Designing a nanobody against an SCP2 sterol-binding domain

A binder at this site has to cover greasy side chains while satisfying the polar and charged groups scattered among them. Burying hydrocarbon is generally favorable, but burying a polar group without a partner is costly. The target is an SCP2 sterol-binding domain-containing protein from an Alphaproteobacteria bacterium, and the site is largely helical, with contributions from loops and strands. All structures and outcomes here come from computation, and no affinity has been measured.

Target sequence: MTLDTLIARFQDKLKTHPDFRATVKFDLGADGILLVDSTSRPGKVAAQDGEAQLTLTLAKDLLLGFMAGTKDPNVAYLTGKLKVKGPMGLAMKLNALLED

Starting nanobody (VHH) sequence: QVQLVESGGGSVQAGGSLRLSCAASGSLSGISYLGWFRQAPGKEREGVAALRKSDGSRYYANSVKGRFTVSLDNAKNTVYLQMNSLKPEDTALYYCAALRTDPSRKYSLPIEIYWGQGTQVTVSA

Backbone model:
């Protein structure tokens, strides 16, 4: 499976969450990097590397599980399956984008 | 406010054991998880083990499964990390953490994290 499903889901989430204004990078290891840039309108989601305020490092299937409501980000974070680099206060704003 | 104080760190040879303690004080209202992170020199802080307060479920990083055990003494509000079969790669500063979650969401990132000051664990070959 490609990143296209994640791109489409984040694009939809940005449309319904216009107050989220940040650049967030999802480092999915061998599956690539997803850059979510909502600092400008319209927000952009692309399979590319770039500068970001916040980087989440996790497996692609784990990220899909967060967005489907089948995996708990707290458990992933507490067990090292999710790593967060950047302000945790900004990471907490991602909850609206990560929920199903 | 939650305050966390770790103790029990030290130096040990590979194959040895240590038990870390983390005394929690203040209001634990809304704290959903208690756990342990570690940070080795030059590396990012990473989660190691955790316990969900509501049902006692325990979770571990793959690198420590079968060697580390997290537990909670509810009467003392103290979380423990029993560390057995220690390896040099376990050398790190170990932090206790308490995670507050949003009760209106089933699964989410925490809305607040309280950290202890850390306790050093050094494992020599």

Residues are numbered sequentially along each chain, not by an antibody scheme. Mutations are always in the binder, and each mutant is made from and compared with the best design so far, initially the starting nanobody.

1. Binder Tyr107, in CDR3, lies along the target loop from Gly69 to Asp72. What does Y107R do? Prediction: The modelled interaction is about as strong as before. Arginine touches target Asp72 and hydrogen-bonds to the Gly69 backbone, perhaps making up for the lost ring contacts. The starting design stays.

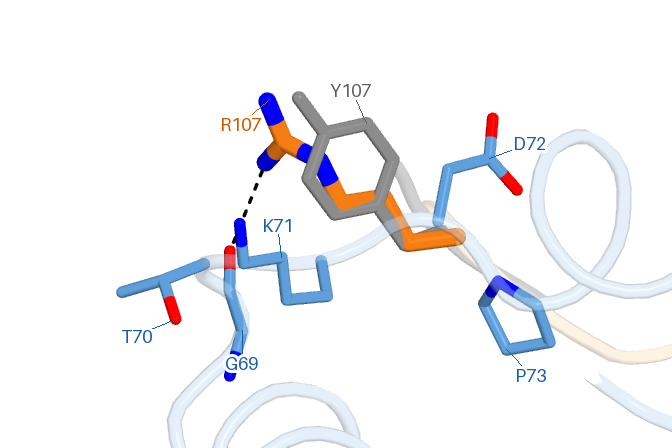
Y107R beside target Gly69 to Pro73, with the old side chain gray, the new one orange and target residues blue, as in all the close-ups. Dashes in these pictures mark polar contacts in a single prediction; only those that persist from model to model count as bonds in the text.

2. Y107H puts a smaller ring in place of the tyrosine covering that same target loop. How does it compare? Prediction: Predicted affinity is essentially unchanged. Histidine reaches only target Asp72, so broad coverage of the loop seems dispensable. The mutation is not kept.

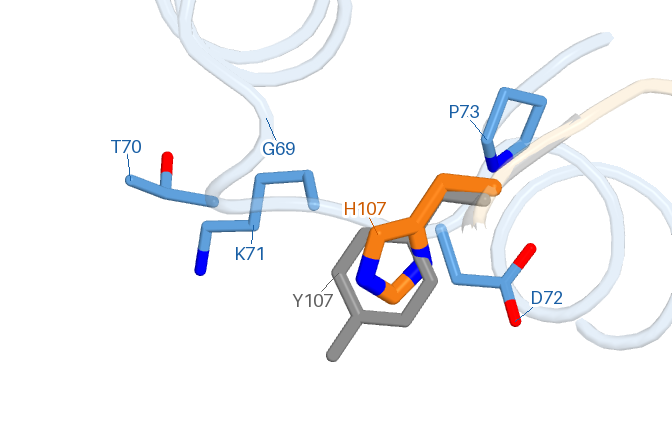
Y107H with target residues Gly69 to Pro73.

3. In CDR3, binder Leu109 touches target Pro73 and Ala91, and its backbone hydrogen-bonds to Asn95. What follows from L109G? Prediction: The mutant scores level with the starting design and is not adopted. Glycine gives up those contacts but makes a backbone hydrogen bond to target Glu99, while binder Ile113 gains target Met92. These new contacts may offset the missing side chain.

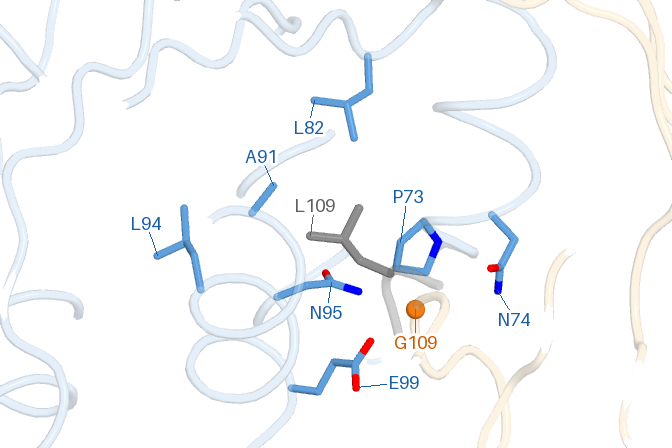
L109G among target Pro73, Asn74, Leu82, Ala91, Leu94, Asn95 and Glu99.

4. Binder Thr101, also in CDR3, only grazes target Asn74. What is the effect of T101P? Prediction: Predicted binding holds steady. Proline makes no lasting target contact, and the loop apparently accommodates its rigid ring. The starting design remains the reference.

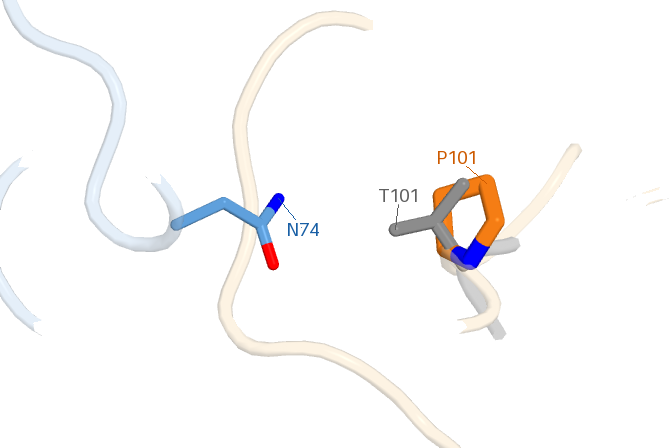
T101P near target Asn74.

5. R58Q/T101V/S104R changes that threonine beside target Asn74, along with binder Arg58 in CDR2 and Ser104 in CDR3, neither of which has a steady target contact. How does it fare? Prediction: It is a comparable predicted binder and is set aside. Valine still just brushes target Asn74 and the other two remain unengaged, probably leaving the exchanged charge little to act on.

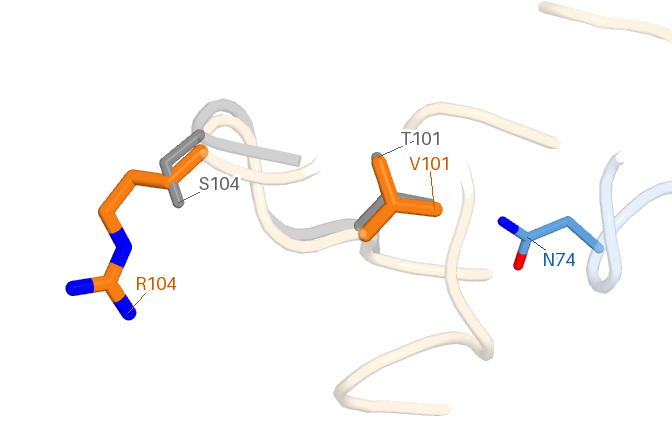
T101V and S104R with target Asn74.

6. Binder Ala50, in CDR2, rests against target Leu78. What happens with A50P? Prediction: The modelled interaction gets weaker, so alanine stays. Proline touches target Leu78 and Thr79, and binder Glu44 gains a salt bridge to target Lys83, but the backbone hydrogen bond between binder Val48 and target Leu78 disappears. Proline may distort the strand that supplies this bond.

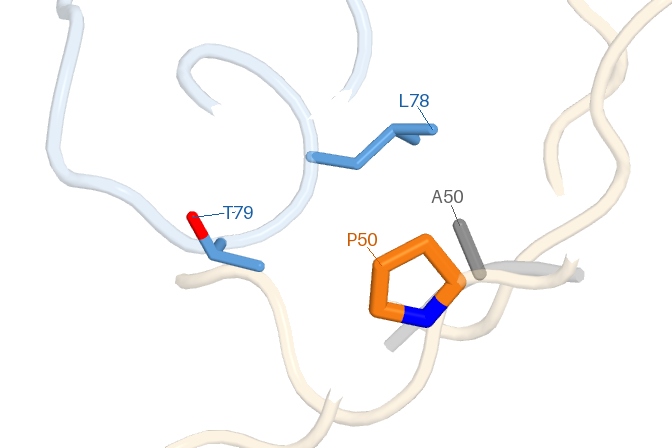
A50P beside target Leu78 and Thr79.

7. Binder Tyr33, in CDR1, hydrogen-bonds to target Asp72 and touches Asn74, Val75 and Leu78. Y33K/Y107S/L109F replaces it, together with the tyrosine on the target loop and the leucine by target Pro73 and Ala91. What is the result? Prediction: Predicted affinity is lower, and the mutant is dropped. Binder Lys33 forms a salt bridge with target Asp72 and keeps the other neighbors, Ser107 hydrogen-bonds to the target Lys71 backbone, and Phe109 extends into a hydrophobic pocket. Losing two aromatic rings may outweigh these gains, but the contacts do not identify the cause.

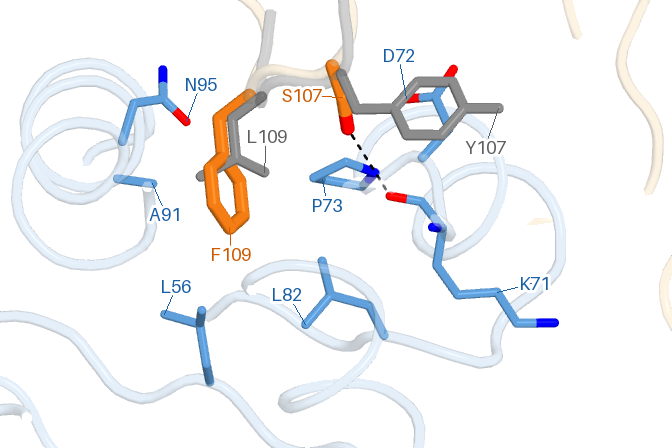
L109F and Y107S with target Leu56, Lys71, Asp72, Pro73, Leu82, Ala91 and Asn95.

8. S108G/L109F/I111K alters three CDR3 residues. Binder Ser108 touches target Asn95 and bonds through its backbone to Asn74, Leu109 meets target Pro73 and Ala91, and Ile111 skims target Met92. How does this combination compare? Prediction: It is a better predicted binder and becomes the best design so far. Binder Phe109 contacts target Leu56, Pro73, Leu82, Met88, Ala91, Asn95 and Leu98, while Lys111 lies against target Met92. The backbone bonds to target Asn74 and Asn95 survive. Filling the pocket is a plausible contribution, although no mutation is isolated and phenylalanine also appeared in the poorer mutant 7.

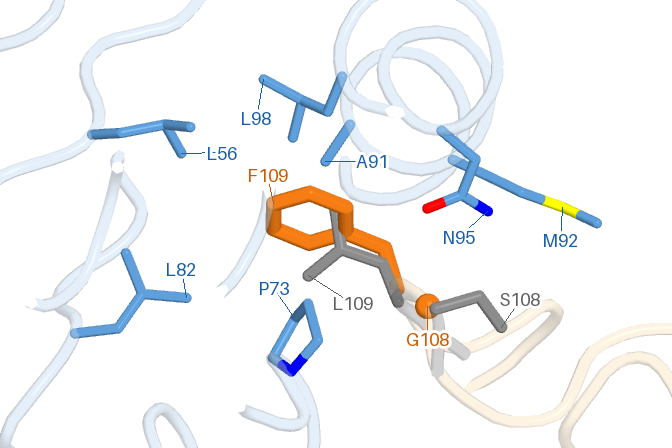
L109F and S108G with target Leu56, Pro73, Leu82, Ala91, Met92, Asn95 and Leu98.

9. Binder Ala50 meets target Leu78, while in CDR3 Pro110 meets target Met88 and Ile113 meets both Tyr77 and Met88. What does A50K/P110I/I113L do? Prediction: Predicted binding is far weaker, and none of the three is kept. The binder shifts. Its Lys50 still touches target Leu78, but Ile110 and Leu113 leave target Met88, and Tyr33 loses target Val75 and Leu78. Binder Asp102 also approaches the like-charged target Glu99. A long, charged residue by the hydrophobic patch or a reshaped CDR3 could be responsible.

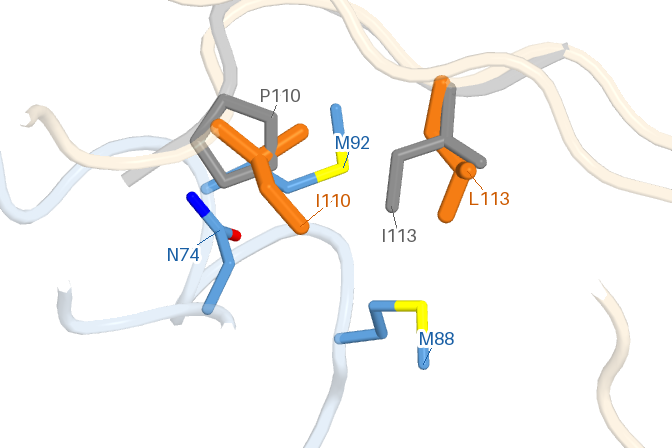
I113L and P110I with target Asn74, Met88 and Met92, the old binder overlaid on the new pose.

10. Binder Tyr33 spans target Asp72, Asn74, Val75 and Leu78. In CDR3, binder Leu99 touches target Asn74 and Leu78, and Arg105 touches target Asn95 and forms a salt bridge with Glu99. Where does Y33H/L99D/R105Q land? Prediction: It scores below the best design so far and is discarded. All three new residues make hydrogen bonds: His33 to target Asp72 and Asn74, Asp99 to target Asn74, and Gln105 to target Asn95. These may not repay the lost salt bridge, the reduced cover of target Val75 and Leu78, and the broken backbone bond from binder Gly108 to target Asn74.

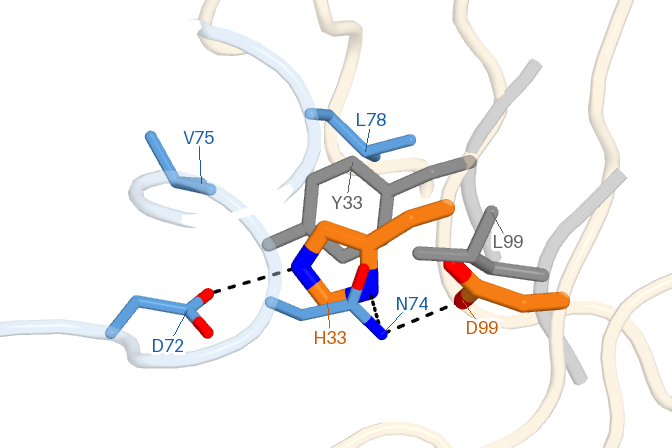
Y33H and L99D with target Asp72, Asn74, Val75 and Leu78.

11. Binder Ser57, in CDR2, has no persistent contact with the target. What comes of S57A? Prediction: Predicted affinity stays about the same. Alanine makes no steady contact either, suggesting that the hydroxyl matters little to the interface. Serine is retained.

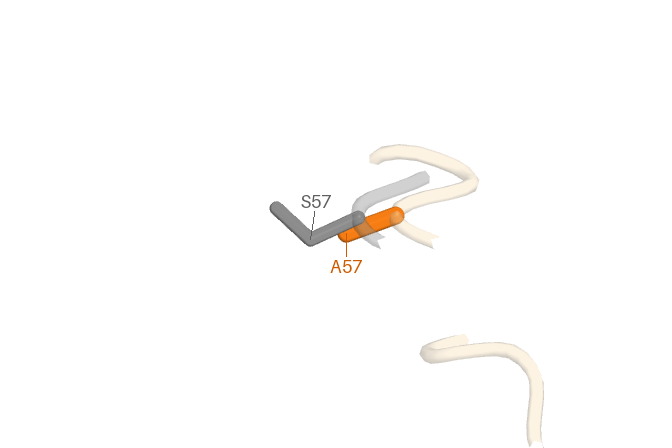
S57A, with no target residue near enough to be drawn.

12. Binder Tyr107 still covers target Gly69 to Asp72. What happens when Y107F removes its hydroxyl? Prediction: The two designs score alike, and tyrosine stays. Phenylalanine touches the same four target residues, which fits the tolerance seen with arginine and histidine.

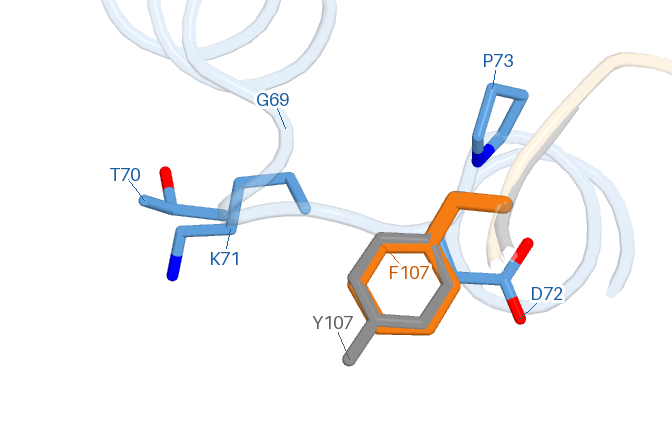
Y107F alongside target Gly69 to Pro73.

13. Binder Phe109 occupies the pocket that includes target Leu56, Pro73, Leu82, Met88, Ala91 and Leu98, with a backbone bond to Asn95. How does F109W fare? Prediction: The mutant is a poorer predicted binder, so phenylalanine remains. Tryptophan gains target Phe66 and Leu94 but loses Met88, Ala91 and the Asn95 bond, and binder Pro110 also parts from target Met88. The larger ring seems to fit only by displacing its own loop.

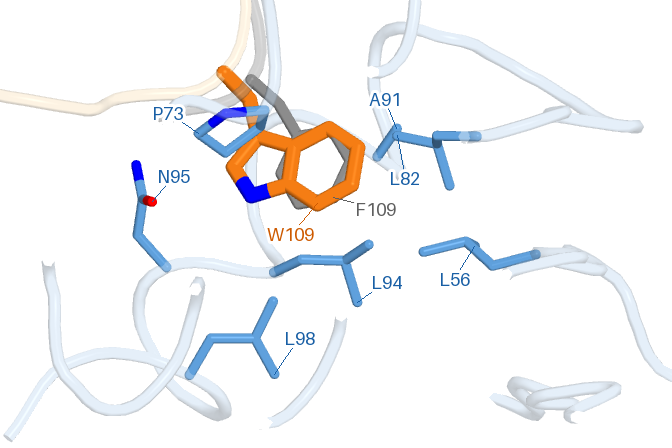
F109W among target Leu56, Pro73, Leu82, Ala91, Leu94, Asn95 and Leu98.

14. Y33S/G35P/D102E replaces the binder tyrosine spanning target Asp72, Asn74, Val75 and Leu78. It also changes Gly35 in CDR1 and Asp102 in CDR3, which lightly touch target Leu78 and Met92, respectively. What is the outcome? Prediction: The modelled interaction weakens, and the mutant is not carried forward. None of the new residues holds a target contact, the binder moves, and its Phe37, Val48 and Ala50 all release target Leu78. Removing the ring or constraining the backbone with proline may undo the fit around that leucine.

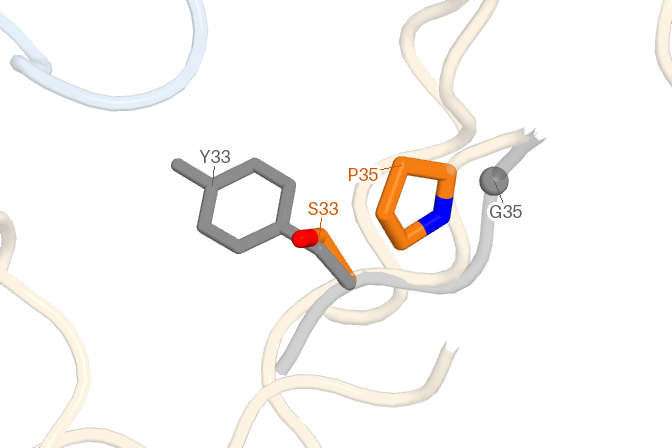
Y33S and G35P, with the old binder overlaid on the new pose and no target residue near enough to be drawn.

15. Binder Tyr59, in CDR2, leans on target Val75. What does Y59G do? Prediction: Predicted binding is stronger, making this the best design so far. Glycine itself only brushes target Thr79, but binder Ala50 now reaches target Val75, Ala49 gains a backbone hydrogen bond with target Leu78, and Tyr33 adds close contact with target Asp72. The bulky ring may have kept the neighboring backbone from settling against the target helix.

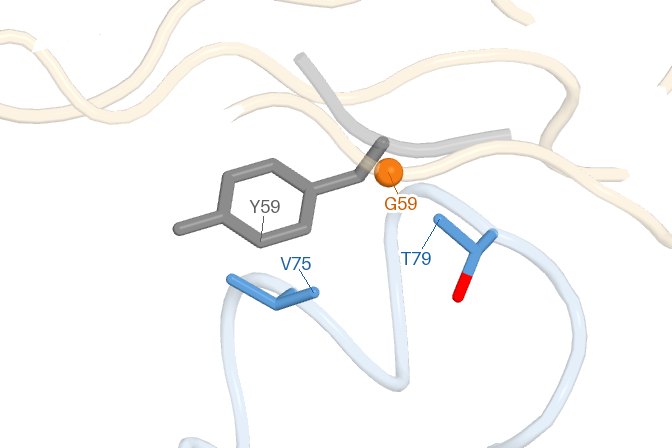
Y59G near target Val75 and Thr79.

16. Binder Leu99 sits against target Asn74 and Leu78. How does L99W compare? Prediction: Predicted affinity is much lower, and leucine stays. Tryptophan hydrogen-bonds to target Asn74 but loses Leu78, and the binder changes position. Its Phe37 also loses target Leu78, its Tyr33 loses target Val75, and its Asp102 nears target Glu99. The ring is probably too large for this closely fitted spot.

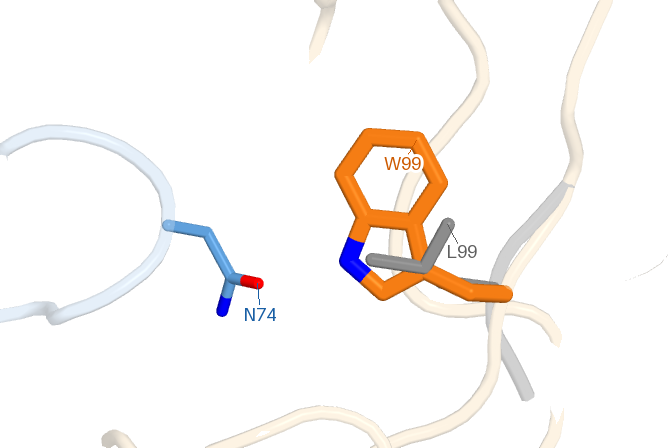
L99W with target Asn74, the old binder overlaid on the new pose.

17. Binder Leu34, in CDR1, makes only glancing contact with target Leu78. What is the effect of L34V? Prediction: The modelled interaction hardly changes. Valine keeps the same marginal contact, so this side chain probably contributes little directly. The mutation is not adopted.

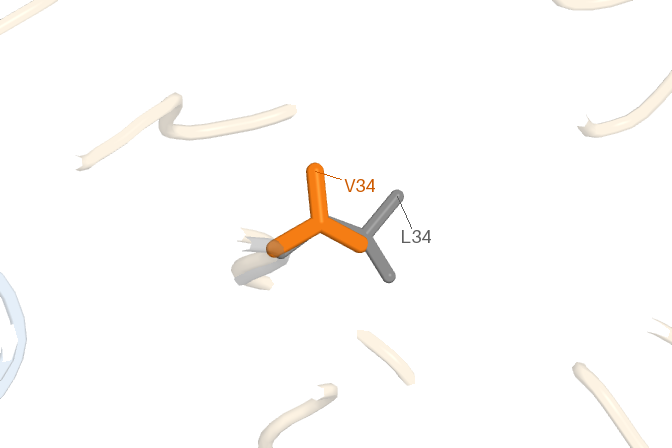
L34V, with no target residue near enough to be drawn.

The best design overall is mutant 15, which carries Y59G/S108G/L109F/I111K. It is a far better predicted binder than the starting nanobody, and its interface is modelled with confidence.

Final sequence: QVQLVESGGGSVQAGGSLRLSCAASGSLSGISYLGWFRQAPGKEREGVAALRKSDGSRGYANSVKGRFTVSLDNAKNTVYLQMNSLKPEDTALYYCAALRTDPSRKYGFPKEIYWGQGTQVTVSA

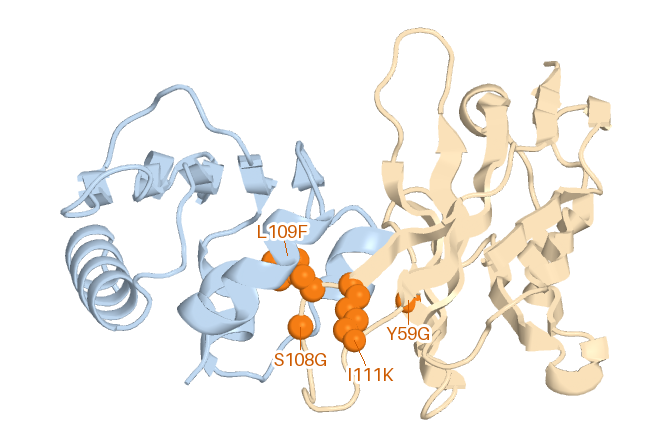
The final complex, with the target pale blue, the binder pale orange and the side chains that differ from the start shown as orange spheres.

The predictions favor a close, largely hydrophobic fit around target Val75, Tyr77 and Leu78. On the binder, that means aromatic Tyr33 and Phe37, medium-sized Leu99, small Ala50, and glycine at 59, which seems to let Val48 and Ala49 both bond to the target Leu78 backbone. The case for Tyr33 is less direct, since it was only replaced alongside other residues.

They also favor phenylalanine at binder position 109, in the company of Gly108 and Lys111, for the pocket lined by target Leu56, Phe66, Pro73, Leu82, Ala91 and Leu98. Binder Pro110 and Ile113 cover target Met88 nearby. The polar groups find partners too: target Asp72 pairs with binder Tyr33 and Arg52, target Glu99 with binder Arg105, and target Asn74 and Asn95 with the CDR3 backbone. Binder position 107 accepts several side chains, and the changes tried at 34, 57, 58, 101 and 104 make little difference.

The predictions argue against tryptophan at binder positions 99 or 109, proline at 50, and combinations that pull the binder off target Leu78 or Met88. In these models, an extra hydrogen bond or salt bridge does not rescue a design that loses its fit there.